Mutations in an antibody Fv modelled against the ubiquitin-like protein FUBI

The target was the ubiquitin-like protein FUBI, from Amniota: MQLFVRAQELHTLEVTGQETVAQIKAHVASLEGIAPEDQVVLLAGSPLEDEATLGQCGVEALTTLEVAGRMLGG

The starting Fv, with heavy (H:) and light (L:) chain residues numbered sequentially along each chain, was: VH: QVQLQQSGPELVKPGASVKMSCKASGYTFVIYMMGWVKQRTGQGLEWIGEILPYNGRTYYNEKFKDKATLTADKSSNTAYMQLSSLTSEDSAVYFCARASWDLGGFYSYWGQGTTVTVSS VL: DIELTQSPASLSASVGETVTITCRASGNINNNLAWYQQKQGKSPQLLVYKASNLADGVPSRFSGSGSGTQYSLKINSLQPEDFGSYYCQHKDGSLPSTFGGGTKLEIK

Co-folded model of the target and the binder:
Amino acid sequence: MQLFVRAQELHTLEVTGQETVAQIKAHVASLEGIAPEDQVVLLAGSPLEDEATLGQCGVEALTTLEVAGRMLGG
Amino acid sequence: QVQLQQSGPELVKPGASVKMSCKASGYTFVIYMMGWVKQRTGQGLEWIGEILPYNGRTYYNEKFKDKATLTADKSSNTAYMQLSSLTSEDSAVYFCARASWDLGGFYSYWGQGTTVTVSS
Amino acid sequence: DIELTQSPASLSASVGETVTITCRASGNINNNLAWYQQKQGKSPQLLVYKASNLADGVPSRFSGSGSGTQYSLKINSLQPEDFGSYYCQHKDGSLPSTFGGGTKLEIK
């Protein structure tokens, strides 16, 4: 299923729902250079825990996750 | 509405330590960086560092890494800064400020400041 | 580390005049610059973020511009409440943040 992740840019990811939030942070780190420890992944404004899977968080197809925390500049 | 309420003024002796607080309300405390800024009387602003309350991760200006210690208590929505080995150079107003990641990480909300006076 | 040089250090102007304050960075900061206003005895307030975006509630007579190493804050039709100090700030997640030395704006 497709998932959207809004950090500094909007990214589209293909996921199964078994990925952990930590794995999403690692992927965002590879795309934007934001260290995983500087990221807070949000679902509808609520922070998600690193150990939780996307399925455990209730993430559905075409959901947009937001990344907050310490953002890099340009 | 976002508010940052800082602890009251401190009069302390050289060589002592002081710990000041910044209590946040009106937003989700853990998801925004909290910055700390020094201003000596009649002088400009100096960046001390930042903390992410979500996991306690800190970033320091090298000038202050042995002077200041930043912590956060998620249960009370309060950030803290401790200053150690105080000298007259540490006499200043200290501000906390919330970084807004949606505004480029710049400080959109500020506390009222805590005045520290170091005197013999 | 990035150093910010603000100029002028102080400026006097009359109500209704247009003033410009500059901030020069020691290296390219890619528009990662903010402007703050601080009135005597008060906390700083954000005016401009990312070089040119006005913060909420800031009057449109304020504008930011610049790129690379050269940035400016312009105040059109100066008002009595604009008296105070102005600071630029560089903030990039990979470098320590820095402030400029400040500009004191006095109303004649």

Every structure described here, and every gain or loss, was estimated by computation and not measured.

1. The mutation H:Trp101→Tyr, in CDR-H3, was predicted to be advantageous. Tryptophan had lain against Ala68 and Met71 of the target. Tyrosine kept these contacts and also reached Glu66, resting against it and forming a hydrogen bond. A ring tipped with a hydroxyl probably suited a site where nonpolar side chains border a carboxylate. The mutation was carried forward.

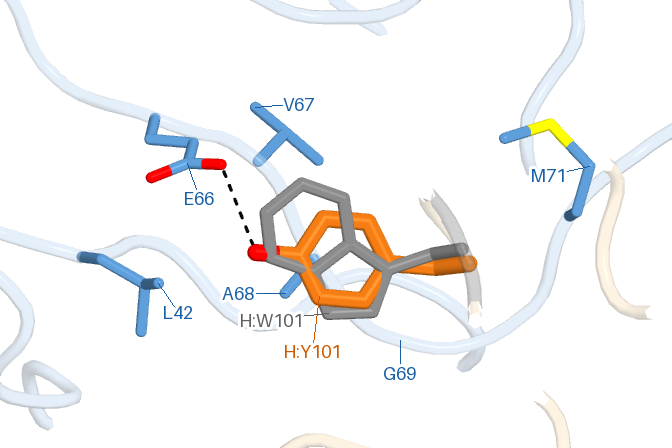
H:Trp101→Tyr beside target Glu66, Ala68 and Met71, with the old side chain in gray, the new one in orange and target residues in blue. In every panel, a dashed line is a polar contact in that particular model; only those that persist from model to model count as bonds in the text.

2. With H:Tyr59→Trp, in CDR-H2, the modelled interface deteriorated sharply. The tyrosine had hydrogen-bonded to target Asp38 and Arg70 and leaned on the arginine, whereas the mutant could not be placed reliably on the target. Indole is bulkier and lacks the hydroxyl, and either difference may have mattered. Tyrosine was retained.

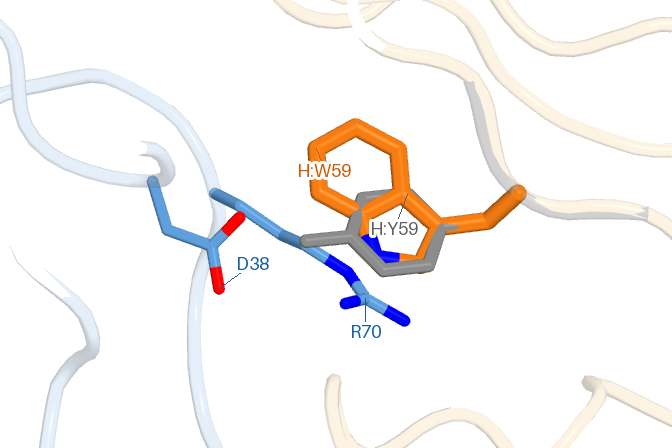
H:Tyr59→Trp, superimposed on the earlier pose, with target Asp38 and Arg70.

3. The CDR-H2 mutant H:Leu52→Val was far inferior by the score. Leucine had rested on target Asp38 and Val40, and with valine no dependable binding arrangement emerged. The shorter, β-branched side chain may have been unable to fill the same space, and it was not adopted.

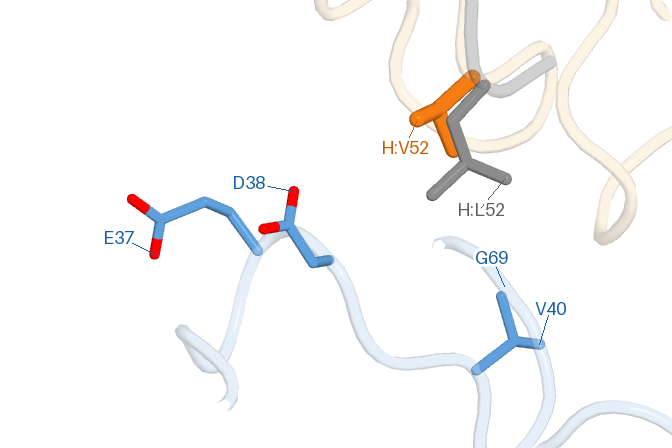
H:Leu52→Val, overlaid on the earlier pose, with target Asp38 and Val40.

4. Predicted affinity fell steeply with H:Arg57→His, also in CDR-H2. Arginine had lain along target Glu37 and formed salt bridges with both it and Asp38. The mutant's position on the target was uncertain. Histidine, shorter and mostly uncharged at neutral pH, was presumably a poor partner for this acidic patch, and arginine stayed.

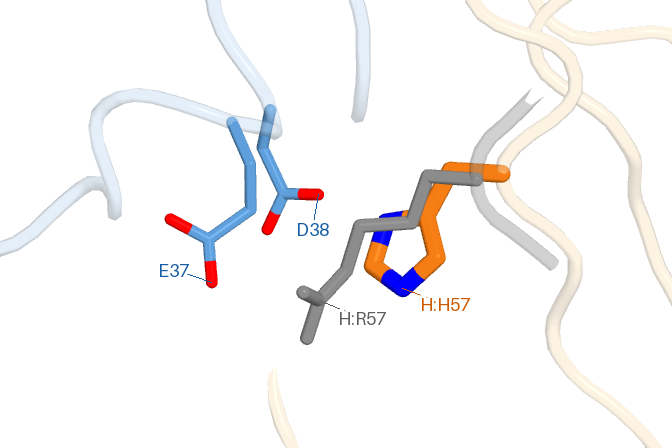
H:Arg57→His near target Glu37 and Asp38.

5. H:Tyr59→Ser was predicted to be severely damaging and was rejected. No reliable complex was obtained to compare with the tyrosine's contacts at target Asp38 and Arg70. Serine keeps a hydroxyl but holds it close to the backbone. Together with the tryptophan mutant, this suggested that the site needed both the ring and a hydroxyl at its far end.

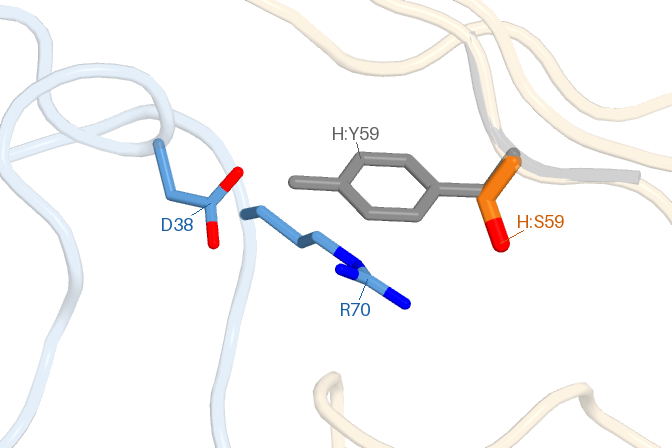
H:Tyr59→Ser, placed on the earlier pose, with target Asp38 and Arg70.

6. The double mutant H:Tyr54→Lys (CDR-H2) and L:Asn32→Gly (CDR-L1) was inferior to the best design so far. H:Tyr54 had covered target Val40 and Pro47 while hydrogen-bonding to Lys25 and the Leu48 backbone, and L:Asn32 had touched Gly73. The mutant adopted a different pose, with the lysine bonded to the backbone of target Ala7 and Val67 and the glycine making no lasting contact. A positive charge near target Lys25 may have disfavored the original pose, but the two effects could not be separated. Neither mutation was kept.

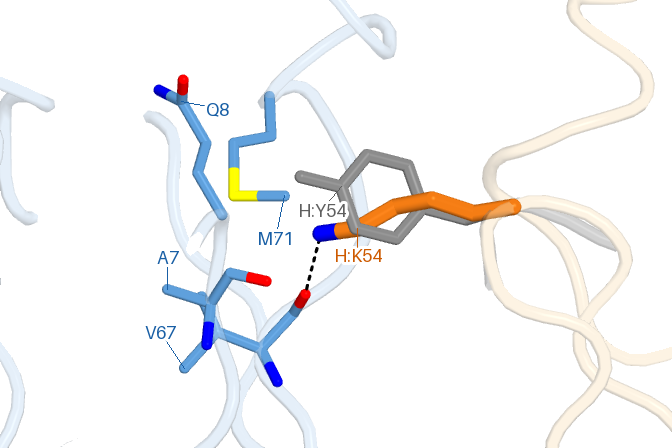
H:Tyr54→Lys, with the previous binder superimposed on the new pose, near target Ala7 and Val67.

7. Predicted affinity rose with L:Lys91→Leu, in CDR-L3. The lysine had made no persistent contact with the target, whereas leucine settled against Leu72 in its C-terminal tail. Replacing a charged side chain with an aliphatic one probably allowed some of this hydrophobic residue to be buried. The mutant became the best design so far.

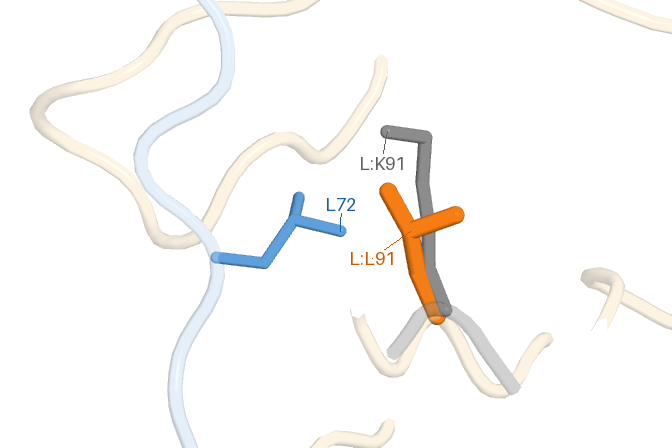
L:Lys91→Leu beside target Leu72.

8. H:Tyr59→Trp, now made alongside L:Leu91, was again far inferior by the score. In this background the tyrosine had hydrogen-bonded to target Asp38 and lain against Arg70, and tryptophan once more left the pose unresolved. The added light-chain contact evidently did not compensate, and the mutation was discarded.

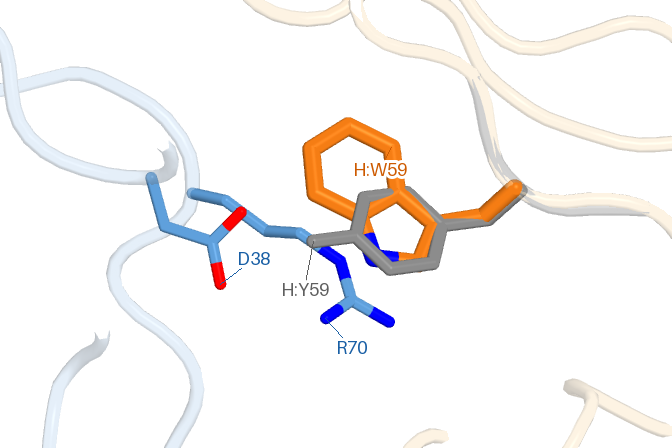
H:Tyr59→Trp in the L:Leu91 background, overlaid on the earlier pose, with target Asp38 and Arg70.

9. The modelled interface deteriorated greatly with H:Leu52→Phe. The ring kept leucine's contacts with target Asp38 and Val40 and added Gln39 and Gly69, but H:Ile31 in CDR-H1 lost its contact with target Pro47. The larger side chain may have displaced the neighboring loop, so that touching more of the target did not mean fitting it better. Leucine was retained.

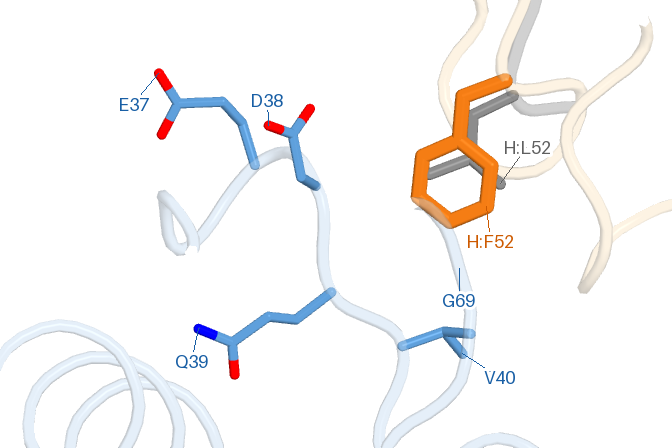
H:Leu52→Phe among target Asp38, Gln39, Val40 and Gly69.

10. H:Met33→Trp, in CDR-H1, was predicted to be highly damaging. Methionine had rested against target Arg70, and the mutant yielded no trustworthy model of the complex. A rigid indole probably could not be accommodated where a slender, flexible chain had been, and it was not taken further.

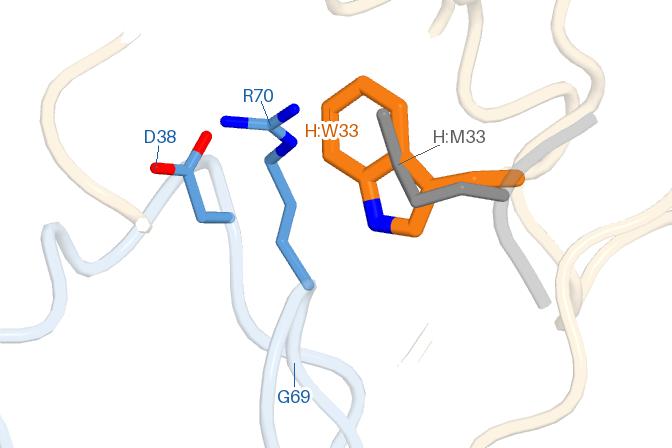
H:Met33→Trp near target Asp38, Gly69 and Arg70.

11. For H:Leu52→Met, predicted affinity fell by a wide margin. Methionine still touched target Asp38 but no longer Val40, and H:Ile31 lost its contact with target Ala68. Since smaller, larger and unbranched hydrophobic residues had all fared badly here, the particular shape of leucine seemed to matter more than hydrophobicity alone. The mutation was dropped.

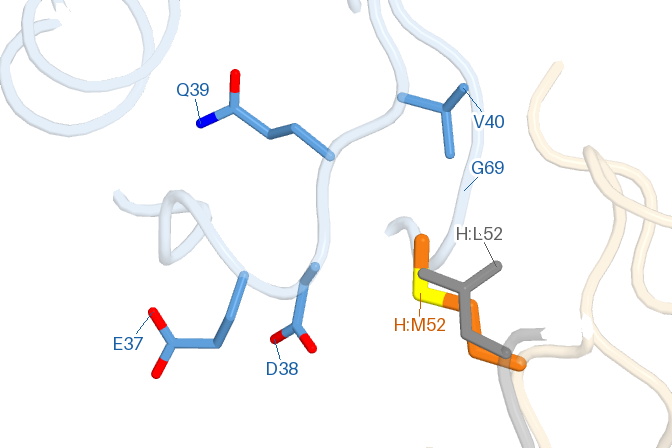
H:Leu52→Met near target Asp38 and Val40.

12. The mutant H:Tyr101→Asp was far inferior to the best design so far. Aspartate kept only the contact with target Met71, giving up Ala68 and the hydrogen bond and packing at Glu66. Elsewhere, H:Tyr59 gained packing against target Asp38, while H:Ile31 parted from Pro47. Removing the ring and bringing a negative charge near Glu66 were both likely costs, and tyrosine remained.

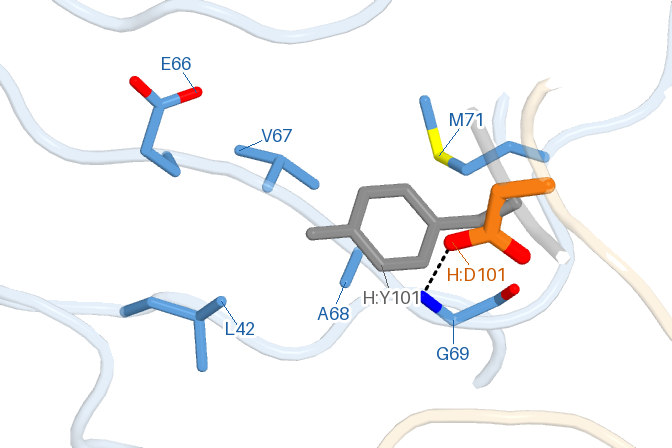
H:Tyr101→Asp with target Glu66, Ala68 and Met71.

13. A large deterioration of the modelled interface followed H:Glu50→Met, in CDR-H2. Glutamate had formed a salt bridge with target Arg70. Without it the Fv bound in another pose, with methionine against target Ala44 and Gly45. The charge pair had probably helped to fix the original orientation, and glutamate was kept.

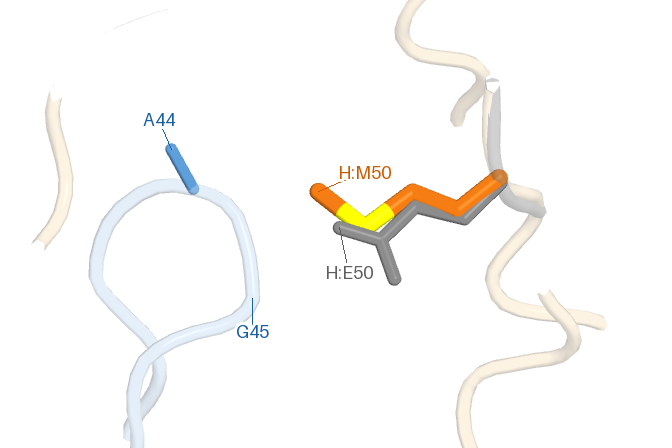
H:Glu50→Met, with the previous binder overlaid on the new pose, near target Ala44 and Gly45.

14. L:Asn30→Tyr, in CDR-L1, was predicted to be damaging. Asparagine had only grazed Gly74, the last residue of the target, and tyrosine found no stable partner there. So small a change in contacts did not explain the loss. The mutation was set aside.

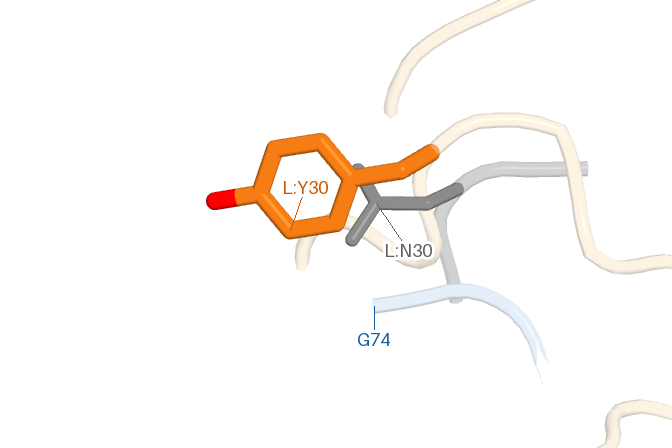
L:Asn30→Tyr near target Gly74.

15. The combination of L:Asn30→Ser and L:Gly93→Ala (CDR-L3) was superior by the score. Serine gave up the marginal contact with target Gly74 and formed no lasting replacement. Alanine preserved glycine's backbone hydrogen bond to target Arg70 and added contact with Leu72. The new methyl group was a plausible source of the gain, although neither mutation was tested alone. Both were carried forward.

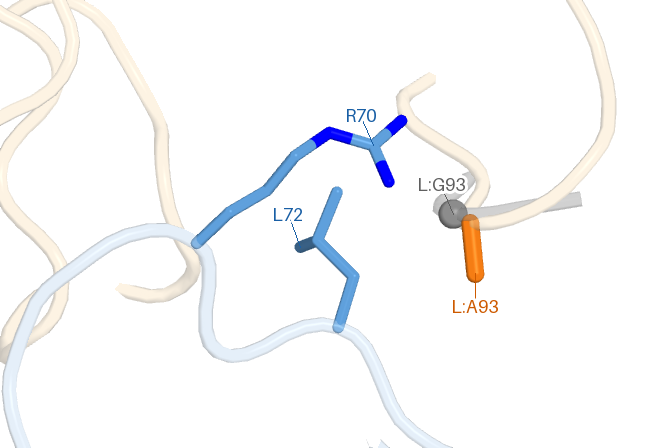
L:Gly93→Ala with target Arg70 and Leu72.

16. Predicted affinity fell markedly when H:Tyr54→His was paired with L:Ala93→Leu. Histidine still touched target Val40 but lost the tyrosine's contact with Pro47 and its hydrogen bonds to Lys25 and the Leu48 backbone. Leucine kept the alanine's interactions and added packing against target Arg70. The lost hydrogen bonds offered the readier explanation, though crowding by leucine could not be excluded. Neither mutation was adopted.

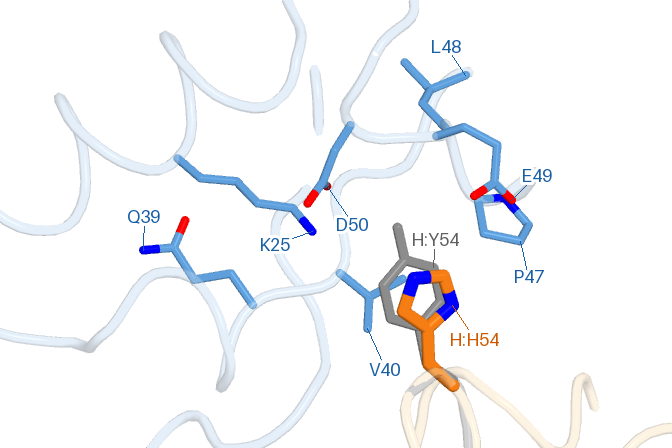
H:Tyr54→His with target Lys25, Val40, Pro47 and Leu48.

17. The modelled interface deteriorated with H:Met33→Thr. Threonine, like methionine, lay against target Arg70, and H:Leu52 gained a contact with target Gly69, so the contacts alone did not account for the decline. As tryptophan had also been unfavorable, methionine's intermediate size and flexibility may have suited the space best. It was left in place.

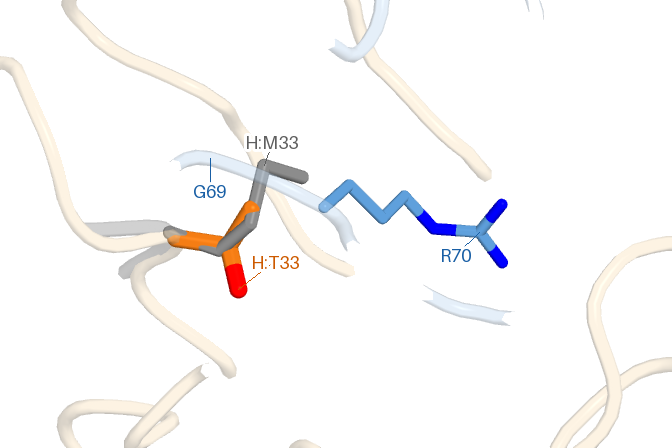
H:Met33→Thr beside target Gly69 and Arg70.

18. Together, H:Arg57→Gly and H:Tyr59→Asp were predicted to be severely damaging, and both were rejected. The arginine had been salt-bridged to target Glu37, and the tyrosine had engaged Asp38 and Arg70. The mutant had no well-defined pose. Removing a positive charge and adding a negative one beside an acidic patch was probably unfavorable, but the share of each mutation was unknown.

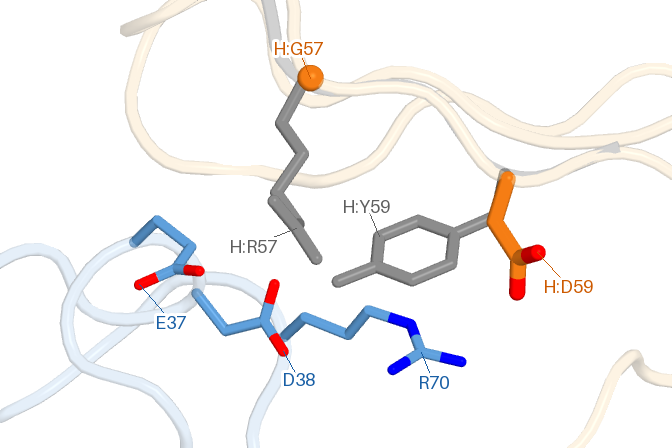
H:Arg57→Gly and H:Tyr59→Asp, superimposed on the earlier pose, with target Glu37, Asp38 and Arg70.

The best design overall was mutant 15, which combined H:Trp101→Tyr, L:Lys91→Leu, L:Asn30→Ser and L:Gly93→Ala. It was far superior to the starting Fv by the score, and its interface was modelled with confidence.

Its sequence was: VH: QVQLQQSGPELVKPGASVKMSCKASGYTFVIYMMGWVKQRTGQGLEWIGEILPYNGRTYYNEKFKDKATLTADKSSNTAYMQLSSLTSEDSAVYFCARASYDLGGFYSYWGQGTTVTVSS VL: DIELTQSPASLSASVGETVTITCRASGNISNNLAWYQQKQGKSPQLLVYKASNLADGVPSRFSGSGSGTQYSLKINSLQPEDFGSYYCQHLDASLPSTFGGGTKLEIK

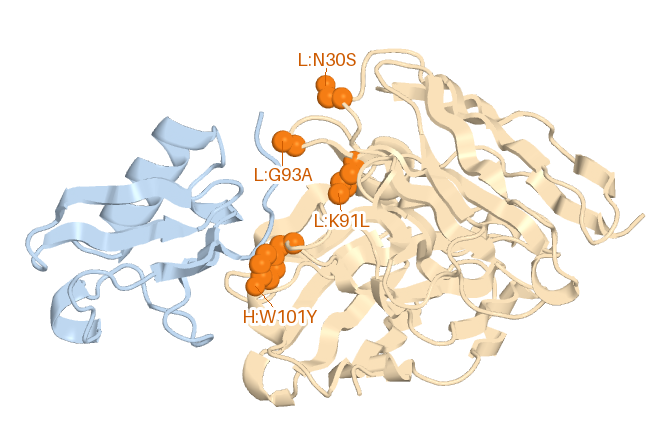
The final complex, with the target in pale blue, the Fv in pale orange and side chains that differ from the start as orange spheres.

The predictions favored a binder that surrounded target Arg70 and complemented the acidic patch at Glu37 and Asp38. Arg70 was met by a carboxylate at H:Glu50, by the side chains of H:Met33 and H:Tyr59, and by backbone hydrogen bonds from L:Asp92 and L:Ala93. The acidic patch was best served by a long, positive side chain at H:Arg57 and a hydroxyl-bearing ring at H:Tyr59. On the adjoining surface, H:Leu52 fitted against target Asp38 and Val40, H:Tyr54 spanned Val40 and Pro47 to reach Lys25 and the Leu48 backbone, and H:Ile31, never mutated, covered Val40, Leu42, Pro47 and Ala68.

The predicted gains came around this core, from a tyrosine at H:101 able to reach target Glu66 and from aliphatic contact with Leu72, supplied by L:Leu91 and perhaps helped by L:Ala93. The predictions argued against changing the size or shape of H:Met33, H:Leu52 or H:Tyr59, removing the charge of H:Glu50 or H:Arg57, placing an acid near target Glu66, or putting tyrosine at L:30. Replacing H:Tyr54 also appeared unfavorable, although this was seen only in double mutants.